# Substitutions in a nanobody against an ACT domain-containing protein

The target was an ACT domain-containing protein from a Saprospiraceae bacterium.

Target sequence: MDKKIRLHQLNFPIGITQLPLTEPIPHWVFDSPFFQLVRTPDECSVVCAMEYFPDKLIVEPRWKGFYVEGPLDFSLTGILHQITSPLAKAAIPIFAISTFLTDYVLVREMDWGRAIEALGQAGMEVLD

Starting nanobody, numbered sequentially along the chain: QVQLVESGGGLVQAGGSLRLSCAASGRTSSIRLMGWFRQAPGKEREFVAAILLSSGYTYYADSVKGRFTISRDNAKNTVYLQMNSLKPEDTAVYYCAALNRDAYYIEEESVTYWGQGTQVTVSS

Predicted structure:
Amino acid sequence: MDKKIRLHQLNFPIGITQLPLTEPIPHWVFDSPFFQLVRTPDECSVVCAMEYFPDKLIVEPRWKGFYVEGPLDFSLTGILHQITSPLAKAAIPIFAISTFLTDYVLVREMDWGRAIEALGQAGMEVLD
Amino acid sequence: QVQLVESGGGLVQAGGSLRLSCAASGRTSSIRLMGWFRQAPGKEREFVAAILLSSGYTYYADSVKGRFTISRDNAKNTVYLQMNSLKPEDTAVYYCAALNRDAYYIEEESVTYWGQGTQVTVSS
Repeated sequence: MDKKIRLHQLNFPIGITQLPLTEPIPHWVFDSPFFQLVRTPDECSVVCAMEYFPDKLIVEPRWKGFYVEGPLDFSLTGILHQITSPLAKAAIPIFAISTFLTDYVLVREMDWGRAIEALGQAGMEVLD
Repeated sequence: QVQLVESGGGLVQAGGSLRLSCAASGRTSSIRLMGWFRQAPGKEREFVAAILLSSGYTYYADSVKGRFTISRDNAKNTVYLQMNSLKPEDTAVYYCAALNRDAYYIEEESVTYWGQGTQVTVSS
């Protein structure tokens, strides 16, 4: 309960979009050093570093991210809640990504300063 | 379900400026992106500029970058195109366009609603 969560900044802006379910996954997604693909019956959701998106694709741009210093044991509970609770109290929209090793949280670039402040007040610092 | 009303077109000398407006009404909550296409006589309609209503992020055709600025007023459901340093080759009918939430690409085929168009004429 008293252990500080250590957070690390991603050093590139991120875009979030969706692709048509009827088309193959385009190769440019895989060129991004950071990407997430999630396919459901209703959507193909894509997260990439901003520079990899084609010019005409509609993208939710300029997200900034951080991740929990890991690896996180699967038995741990409440890690994502501890991060997202102060952000929610500050009315900061997020996009969350959980991986085998850790959790990533994205906020819009315009909210980054407020996000760092809210996390700091909750005892979490975002390391460069 | 959505009506788009353009205004602000007209005649201007080369090097001059014009500001176009497009007001959206009706079921506007379905619109993700608004922008402008244009069509010169004898040419295909081409993309000019667009703005993402959620974030204000903007897209521009290469031919207008640095000269045109798109902006929005979400409270009025209105987008604006400030056209500076106008050239005779900017002469065209300018169409307001709206793309729905299920659009993926900024292209003519993805446009759900079109305005009636407003003429912009740039004299030498």

All structures and binding outcomes here were computed, and none was measured.

## Tyr57Gly/Arg101Lys/Tyr105Ser

In the binder's CDR2, Tyr57 packed against target Pro61. In CDR3, Arg101 grazed target Gln18, while Tyr105 hydrogen-bonded to target Glu23 and rested on Leu57. For this candidate, predicted binding was far lower than for the starting design. It could not be placed reliably on the target, perhaps because removing both aromatic rings cost too much packing surface.

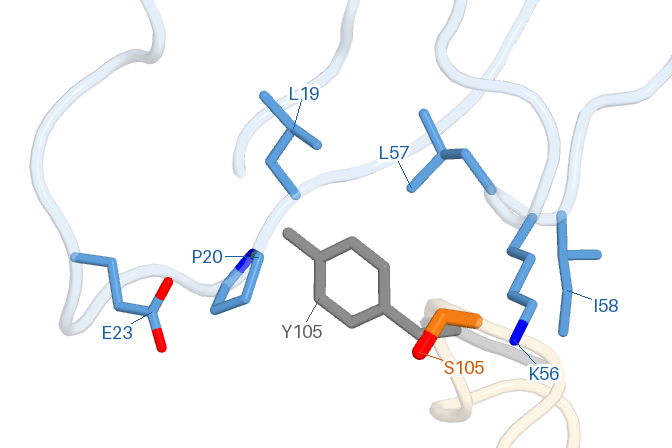
Tyr105Ser near target Glu23 and Leu57, with the old side chain gray, the new one orange and target residues blue. The close-ups each come from a single predicted structure, whose polar contacts are dashed; the text follows the consensus of the predictions, so the two can differ.

## Arg101Lys/Tyr104His/Tyr105Asn

Alongside the binder's Arg101 and Tyr105, this candidate changed CDR3's Tyr104, which lay against target Gln18, Leu19 and Pro20 and made a backbone-to-backbone hydrogen bond with Ile58. Following the substitutions, the modelled complex showed impaired binding.

His104 kept those contacts and added a hydrogen bond to the backbone of target Gln18, and Lys101 still grazed that residue. Asn105 only brushed the target, so the shorter side chain's lost contacts may have outweighed the new bond.

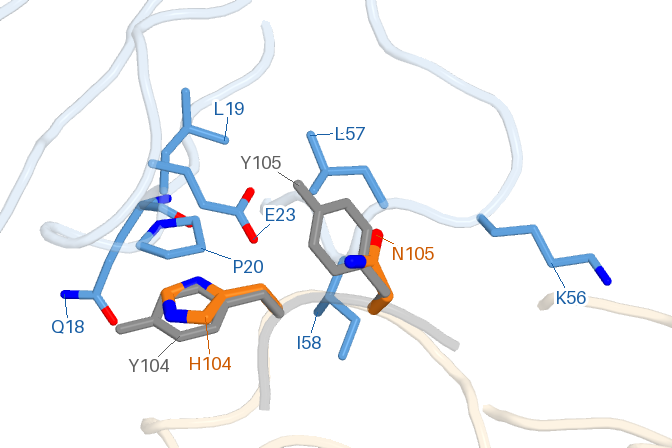
Tyr104His and Tyr105Asn beside target Gln18, Pro20, Glu23 and Leu57.

## Leu52Phe/Tyr57Phe/Tyr59Phe

In CDR2, Leu52 packed on target Glu60 and Pro61, Tyr57 touched Pro61, and Tyr59 hydrogen-bonded to the backbone of target Val59. The computed call on this candidate was strongly unfavorable, and no dependable pose emerged. Phenylalanine lacks tyrosine's hydroxyl and is bulkier than leucine, so lost hydrogen bonding and crowding were both plausible causes.

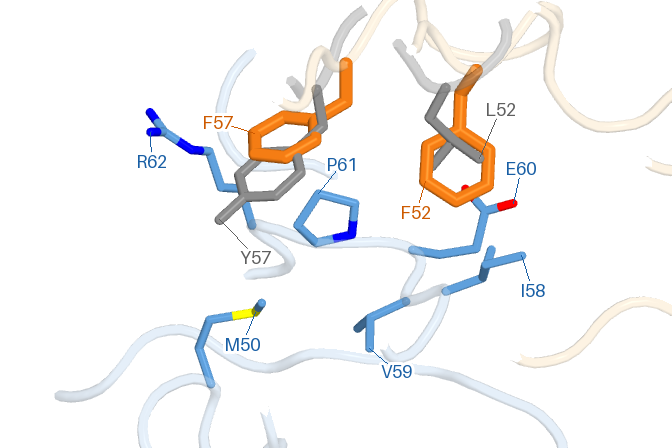
Leu52Phe and Tyr57Phe near target Val59, Glu60 and Pro61.

## Arg32Gln/Tyr57His/Ile106Val

CDR1's Arg32 packed on target Ile58 and formed a salt bridge with Glu60, while the binder's Tyr57 touched target Pro61. CDR3's Ile106 also packed on target Ile58 and paired its backbone with that of Lys56. The substitutions left the nanobody a stronger predicted binder, and it became the current lead.

All three new residues kept the packing, and Val106 kept the backbone pairing. The salt bridge disappeared, so it was apparently dispensable. The binder's Tyr59 gained a hydrogen bond to the backbone of target Leu57, suggesting that the smaller side chains together allowed a better fit.

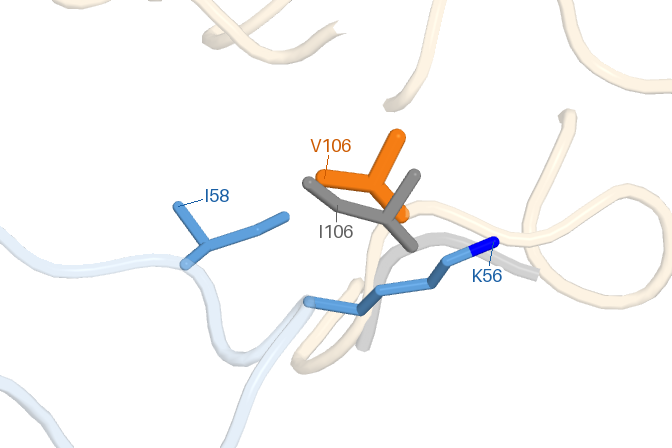
Ile106Val beside target Lys56 and Ile58.

## Leu52Thr/Tyr59Pro

In the current lead, Leu52 packed on target Glu60, and Tyr59 hydrogen-bonded to the backbone of target Leu57 and Val59. These CDR2 changes decreased the predicted affinity. Neither new residue held a steady contact, probably because threonine had less reach and proline had no hydroxyl to offer.

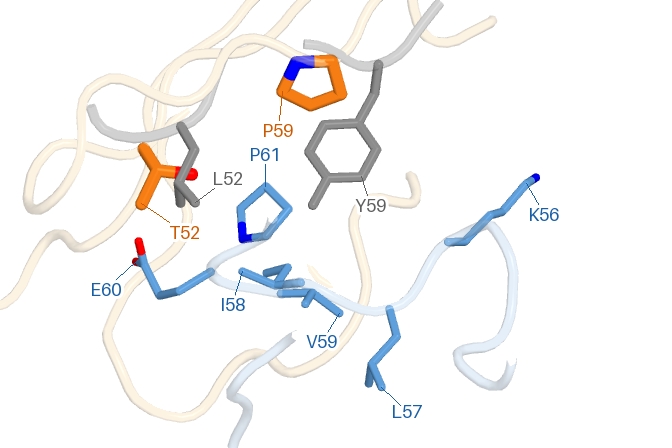
Tyr59Pro and Leu52Thr near target Leu57, Val59 and Glu60.

## Leu52Ala/Tyr104Trp/Tyr105Leu

The binder's Leu52 touched target Glu60, Tyr104 covered target Gln18 through Pro20, and Tyr105 now packed on target Lys56 and Leu57. Relative to the current lead, this candidate was predicted to be detrimental to binding.

Ala52 lost contact, Trp104 packed on target Pro20 and Leu57, and Leu105 retained only Leu57. The hydrogen bond from the binder's Ser54 to target Glu60 also vanished, hinting that Leu52 had helped position CDR2.

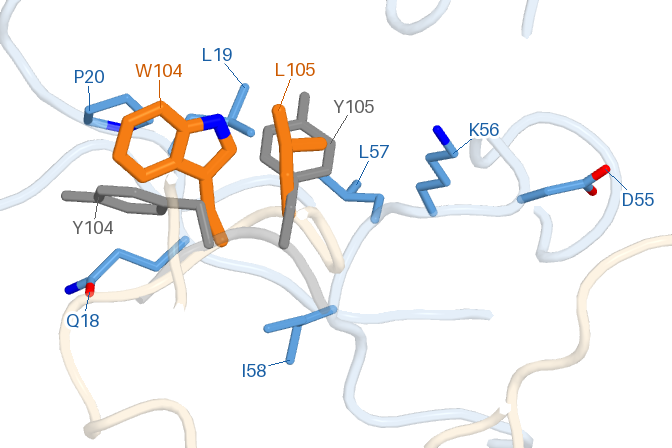
Tyr104Trp and Tyr105Leu near target Pro20, Lys56 and Leu57.

## Leu33Phe/Ser54Pro/Tyr104Asn

CDR1's Leu33 packed on target Ile58, CDR2's Ser54 bonded to target Glu60, and CDR3's Tyr104 lay over target Gln18 through Pro20. Computed binding was much lower, with no trustworthy pose. Proline could not replace serine's hydroxyl and asparagine offered little nonpolar surface, but with all three loops changed, the cause remained uncertain.

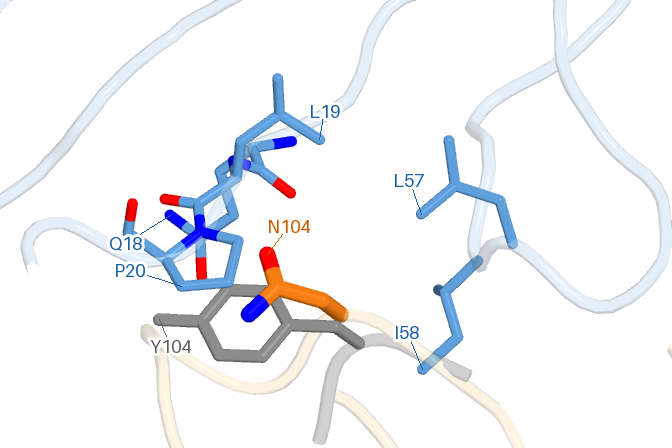
Tyr104Asn beside target Gln18, Leu19 and Pro20.

## Leu52Ile/Tyr104Trp

This candidate again replaced the binder's Leu52, against target Glu60, and Tyr104, against target Gln18 through Pro20. The modelled complex showed severely impaired binding.

Trp104 preserved the tyrosine's contacts, and the binder's Tyr59 gained packing on target Leu57. However, Ile52 merely skimmed target Ile58 and Val59, and the binder's Ser54 again lost its bond to target Glu60. Leucine's shape may have mattered as much as its hydrophobicity.

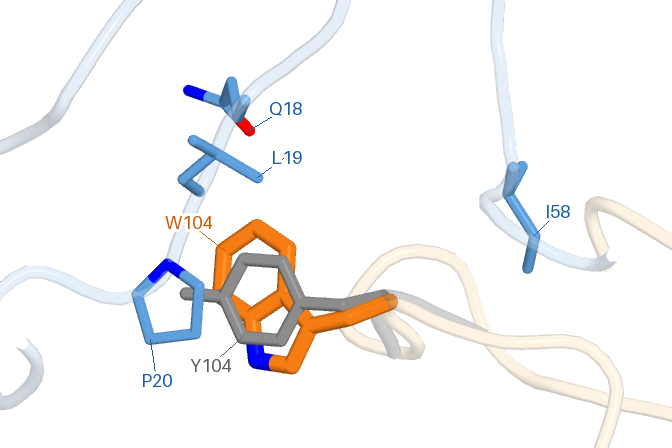
Tyr104Trp beside target Gln18, Leu19, Pro20 and Ile58.

## His57Leu/Tyr104Leu

The binder's His57 rested on target Pro61, and Tyr104 on target Gln18 through Pro20. The predicted effect of placing leucine at both sites was strongly unfavorable.

Position 57 still touched target Pro61, but Leu104 no longer packed on target Leu19, and the binder's Tyr59 lost its bond to target Val59. A branched side chain may have covered this patch less well than a flat ring.

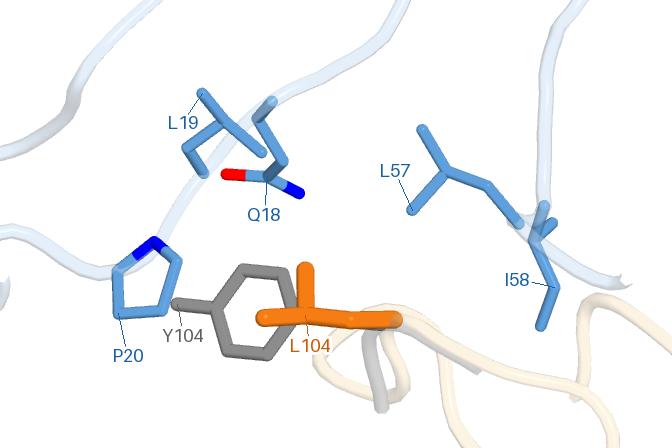
Tyr104Leu beside target Gln18, Leu19 and Pro20.

## Tyr59Arg/Ala103Asp

The binder's Tyr59 bonded to the backbone of target Leu57 and Val59, while CDR3's Ala103 grazed target Ile58. The substitutions left a far weaker predicted binder with no reliable pose. Both introduced charge near nonpolar target residues, where shedding water may have been costly.

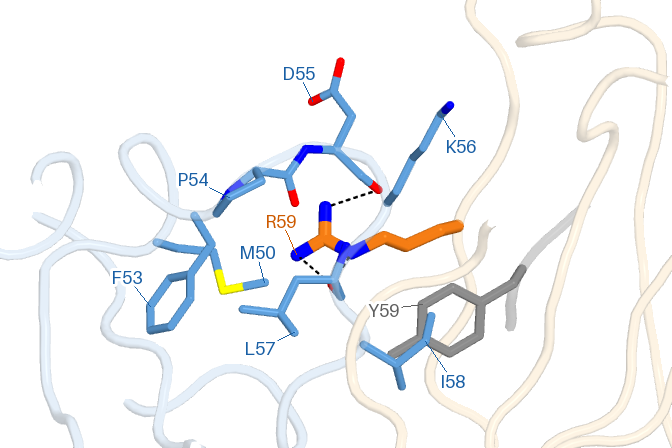
Tyr59Arg near target Asp55, Lys56 and Leu57.

## Leu33Gly/Arg101Trp

The binder's Leu33 packed on target Ile58, and Arg101 lightly touched target Gln18. Changing them decreased the computed affinity.

Trp101 made a hydrogen bond from its backbone to target Gln18, but Gly33 lost contact. The binder's Leu52 traded target Glu60 for Ile58, and Ser54 lost its bond to Glu60. The gap left by Leu33 may have let CDR2 slip.

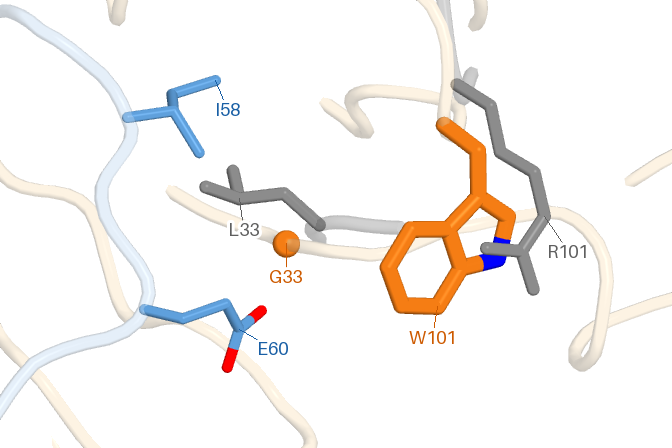
Arg101Trp and Leu33Gly with target Ile58 and Glu60.

## Leu99Ile/Tyr104Ile/Val106Tyr

In CDR3, Leu99 grazed target Ile58, Tyr104 covered target Gln18 through Pro20, and Val106 packed on target Ile58 while pairing with the Lys56 backbone. This combination was predicted to be detrimental to binding.

The isoleucines kept their predecessors' contacts, and Tyr106 added packing on target Lys56 and Leu57 and a bond to the Lys56 backbone. Yet the binder's Tyr59 lost its bond to target Leu57, possibly displaced by the extra bulk.

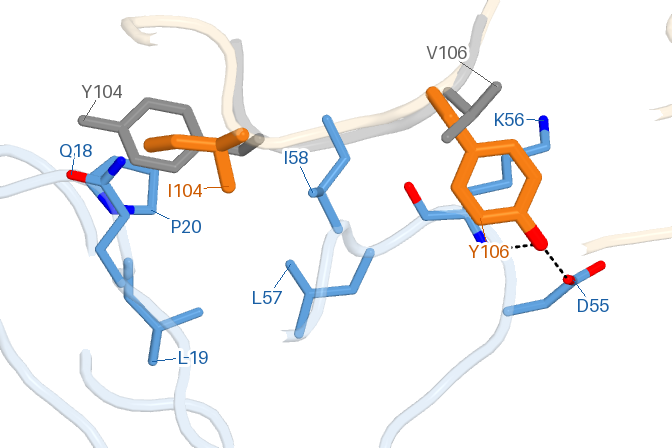
Tyr104Ile and Val106Tyr near target Pro20, Lys56, Leu57 and Ile58.

## Ser55Ala/Thr58Pro

In CDR2, Ser55 brushed target Glu60, Pro61 and Arg108, while Thr58 made no lasting contact. Predicted binding was higher for this candidate, which became the current lead.

Ala55 packed on target Pro61, a natural partner for a methyl group. The binder's Pro58 made no steady contact but may have stiffened the loop. Either substitution could have supplied the gain.

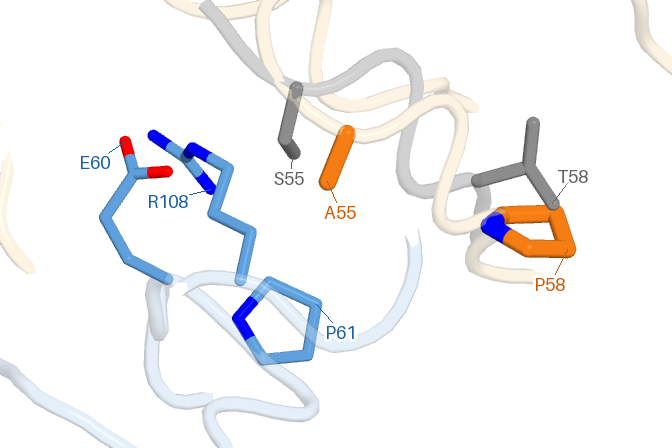
Ser55Ala and Thr58Pro near target Glu60, Pro61 and Arg108.

## His57Arg/Arg101Tyr/Thr112Ser

The binder's His57 packed on target Pro61, the backbone of Arg101 now bonded to target Gln18, and CDR3's Thr112 had no steady contact. Following these substitutions, the modelled complex showed improved binding, and all three were carried forward in the current lead.

Arg57 still packed on target Pro61, Tyr101 kept the backbone bond, and Ser112 remained uninvolved. The contacts did not explain the improvement.

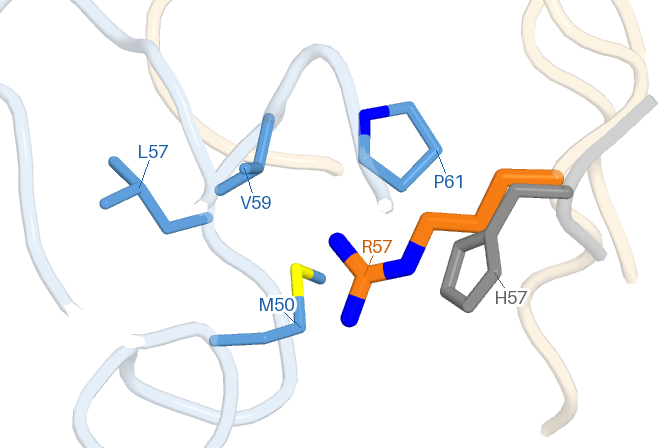
His57Arg near target Met50, Val59 and Pro61.

## Tyr59Glu/Tyr104Phe/Tyr105Val

The binder's Tyr59 now packed on target Lys56 besides bonding to the Leu57 and Val59 backbone. Tyr104 covered target Gln18 through Pro20, and Tyr105 lay on target Lys56 and Leu57. The computed call on replacing them was strongly unfavorable.

No credible pose was found. Charged glutamate cannot donate a hydrogen bond as tyrosine does, and valine offers less surface, so either could have contributed.

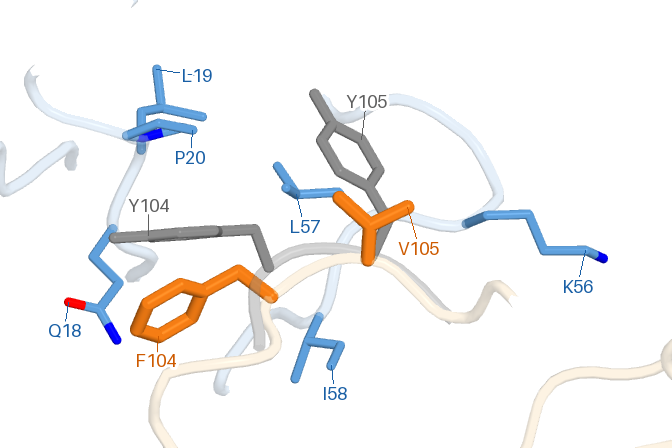
Tyr104Phe and Tyr105Val, laid onto the earlier design's pose, near target Pro20, Lys56 and Leu57.

## Arg57Tyr/Val106Ile

This candidate restored two starting residues, replacing Arg57, against target Pro61, and Val106, against target Lys56 and Ile58. The reversions left a weaker predicted binder.

Tyr57 still touched target Pro61, and Ile106 kept its backbone pairing but no longer packed on target Lys56. The binder's Tyr59 lost its bond to target Leu57, as it had in the Tyr106 candidate, again suggesting that valine fitted best.

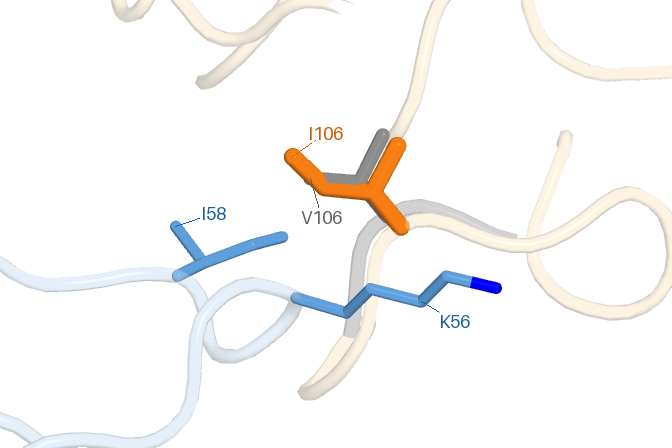
Val106Ile beside target Lys56 and Ile58.

## Leu33Glu/Tyr59Thr

The binder's Leu33 packed on target Ile58, and Tyr59 engaged target Lys56, Leu57 and Val59. The changes sharply decreased the predicted affinity.

Glu33 only grazed target Ile58, and Thr59 only grazed Lys56. A carboxylate probably suited the nonpolar isoleucine poorly, and threonine's hydroxyl likely fell short of the target backbone.

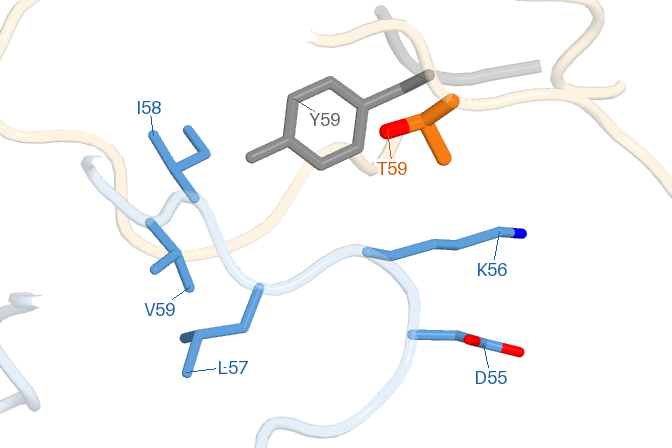
Tyr59Thr near target Lys56, Leu57 and Val59.

## Gln32Met/Tyr59Trp/Val106Trp

The binder's Gln32 and Val106 both packed on target Ile58, Val106 also engaged Lys56, and Tyr59 bonded to the adjoining target backbone. This candidate was predicted to be highly detrimental to binding.

Met32 and Trp106 kept the old contacts, but Trp59 held none, and the binder's framework residue Phe47 lost its packing on target Lys56. The large rings may have crowded this part of the interface.

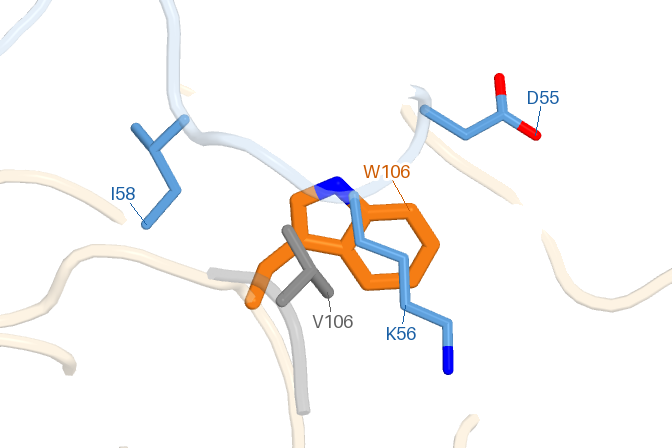
Val106Trp beside target Asp55, Lys56 and Ile58.

## The final design

The best design came from the His57Arg/Arg101Tyr/Thr112Ser candidate. Relative to the start, it carried Arg32Gln/Ser55Ala/Tyr57Arg/Thr58Pro/Arg101Tyr/Ile106Val/Thr112Ser. Its predicted binding was far better, and its interface was modelled with confidence.

Final sequence: QVQLVESGGGLVQAGGSLRLSCAASGRTSSIQLMGWFRQAPGKEREFVAAILLSAGRPYYADSVKGRFTISRDNAKNTVYLQMNSLKPEDTAVYYCAALNYDAYYVEEESVSYWGQGTQVTVSS

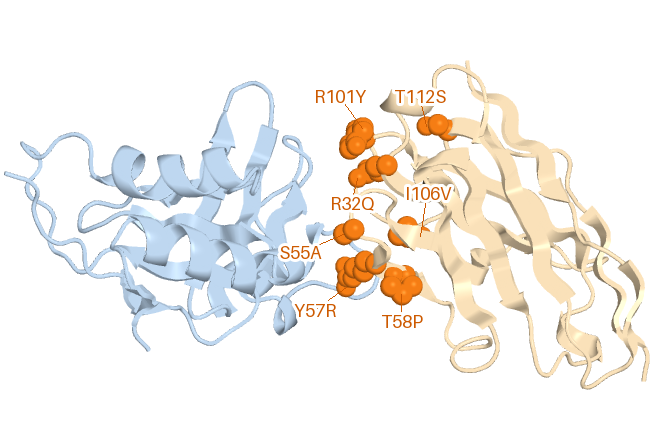
The final complex, with the target pale blue, the binder pale orange and side chains that differ from the start as orange spheres.

## What this target wants from a binder

The predictions favored a binder that gripped the target's stretch from Lys56 to Pro61. Binder positions 104 and 106 paired with the backbone of target Ile58 and Lys56, while Gln32, Leu33 and Val106 packed on Ile58. At binder position 59, the preference was for tyrosine, long enough to bring a hydroxyl to the target backbone. Tyrosine was also favored at 104, over target Gln18 through Pro20, and at 105, over target Lys56 and Leu57.

Target Glu60 was best served by the binder's Leu52 and the hydroxyl of Ser54, with no apparent need for a salt bridge from position 32. Target Pro61 suited alanine at binder position 55 and arginine or histidine at 57.

The predictions argued against exceeding valine's size at 106, placing charge at 33 or 59, or replacing the binder's Leu33, Leu52, Tyr59, Tyr104 or Tyr105. Because every candidate combined substitutions, these preferences were inferred from recurring patterns and were not established for any residue alone.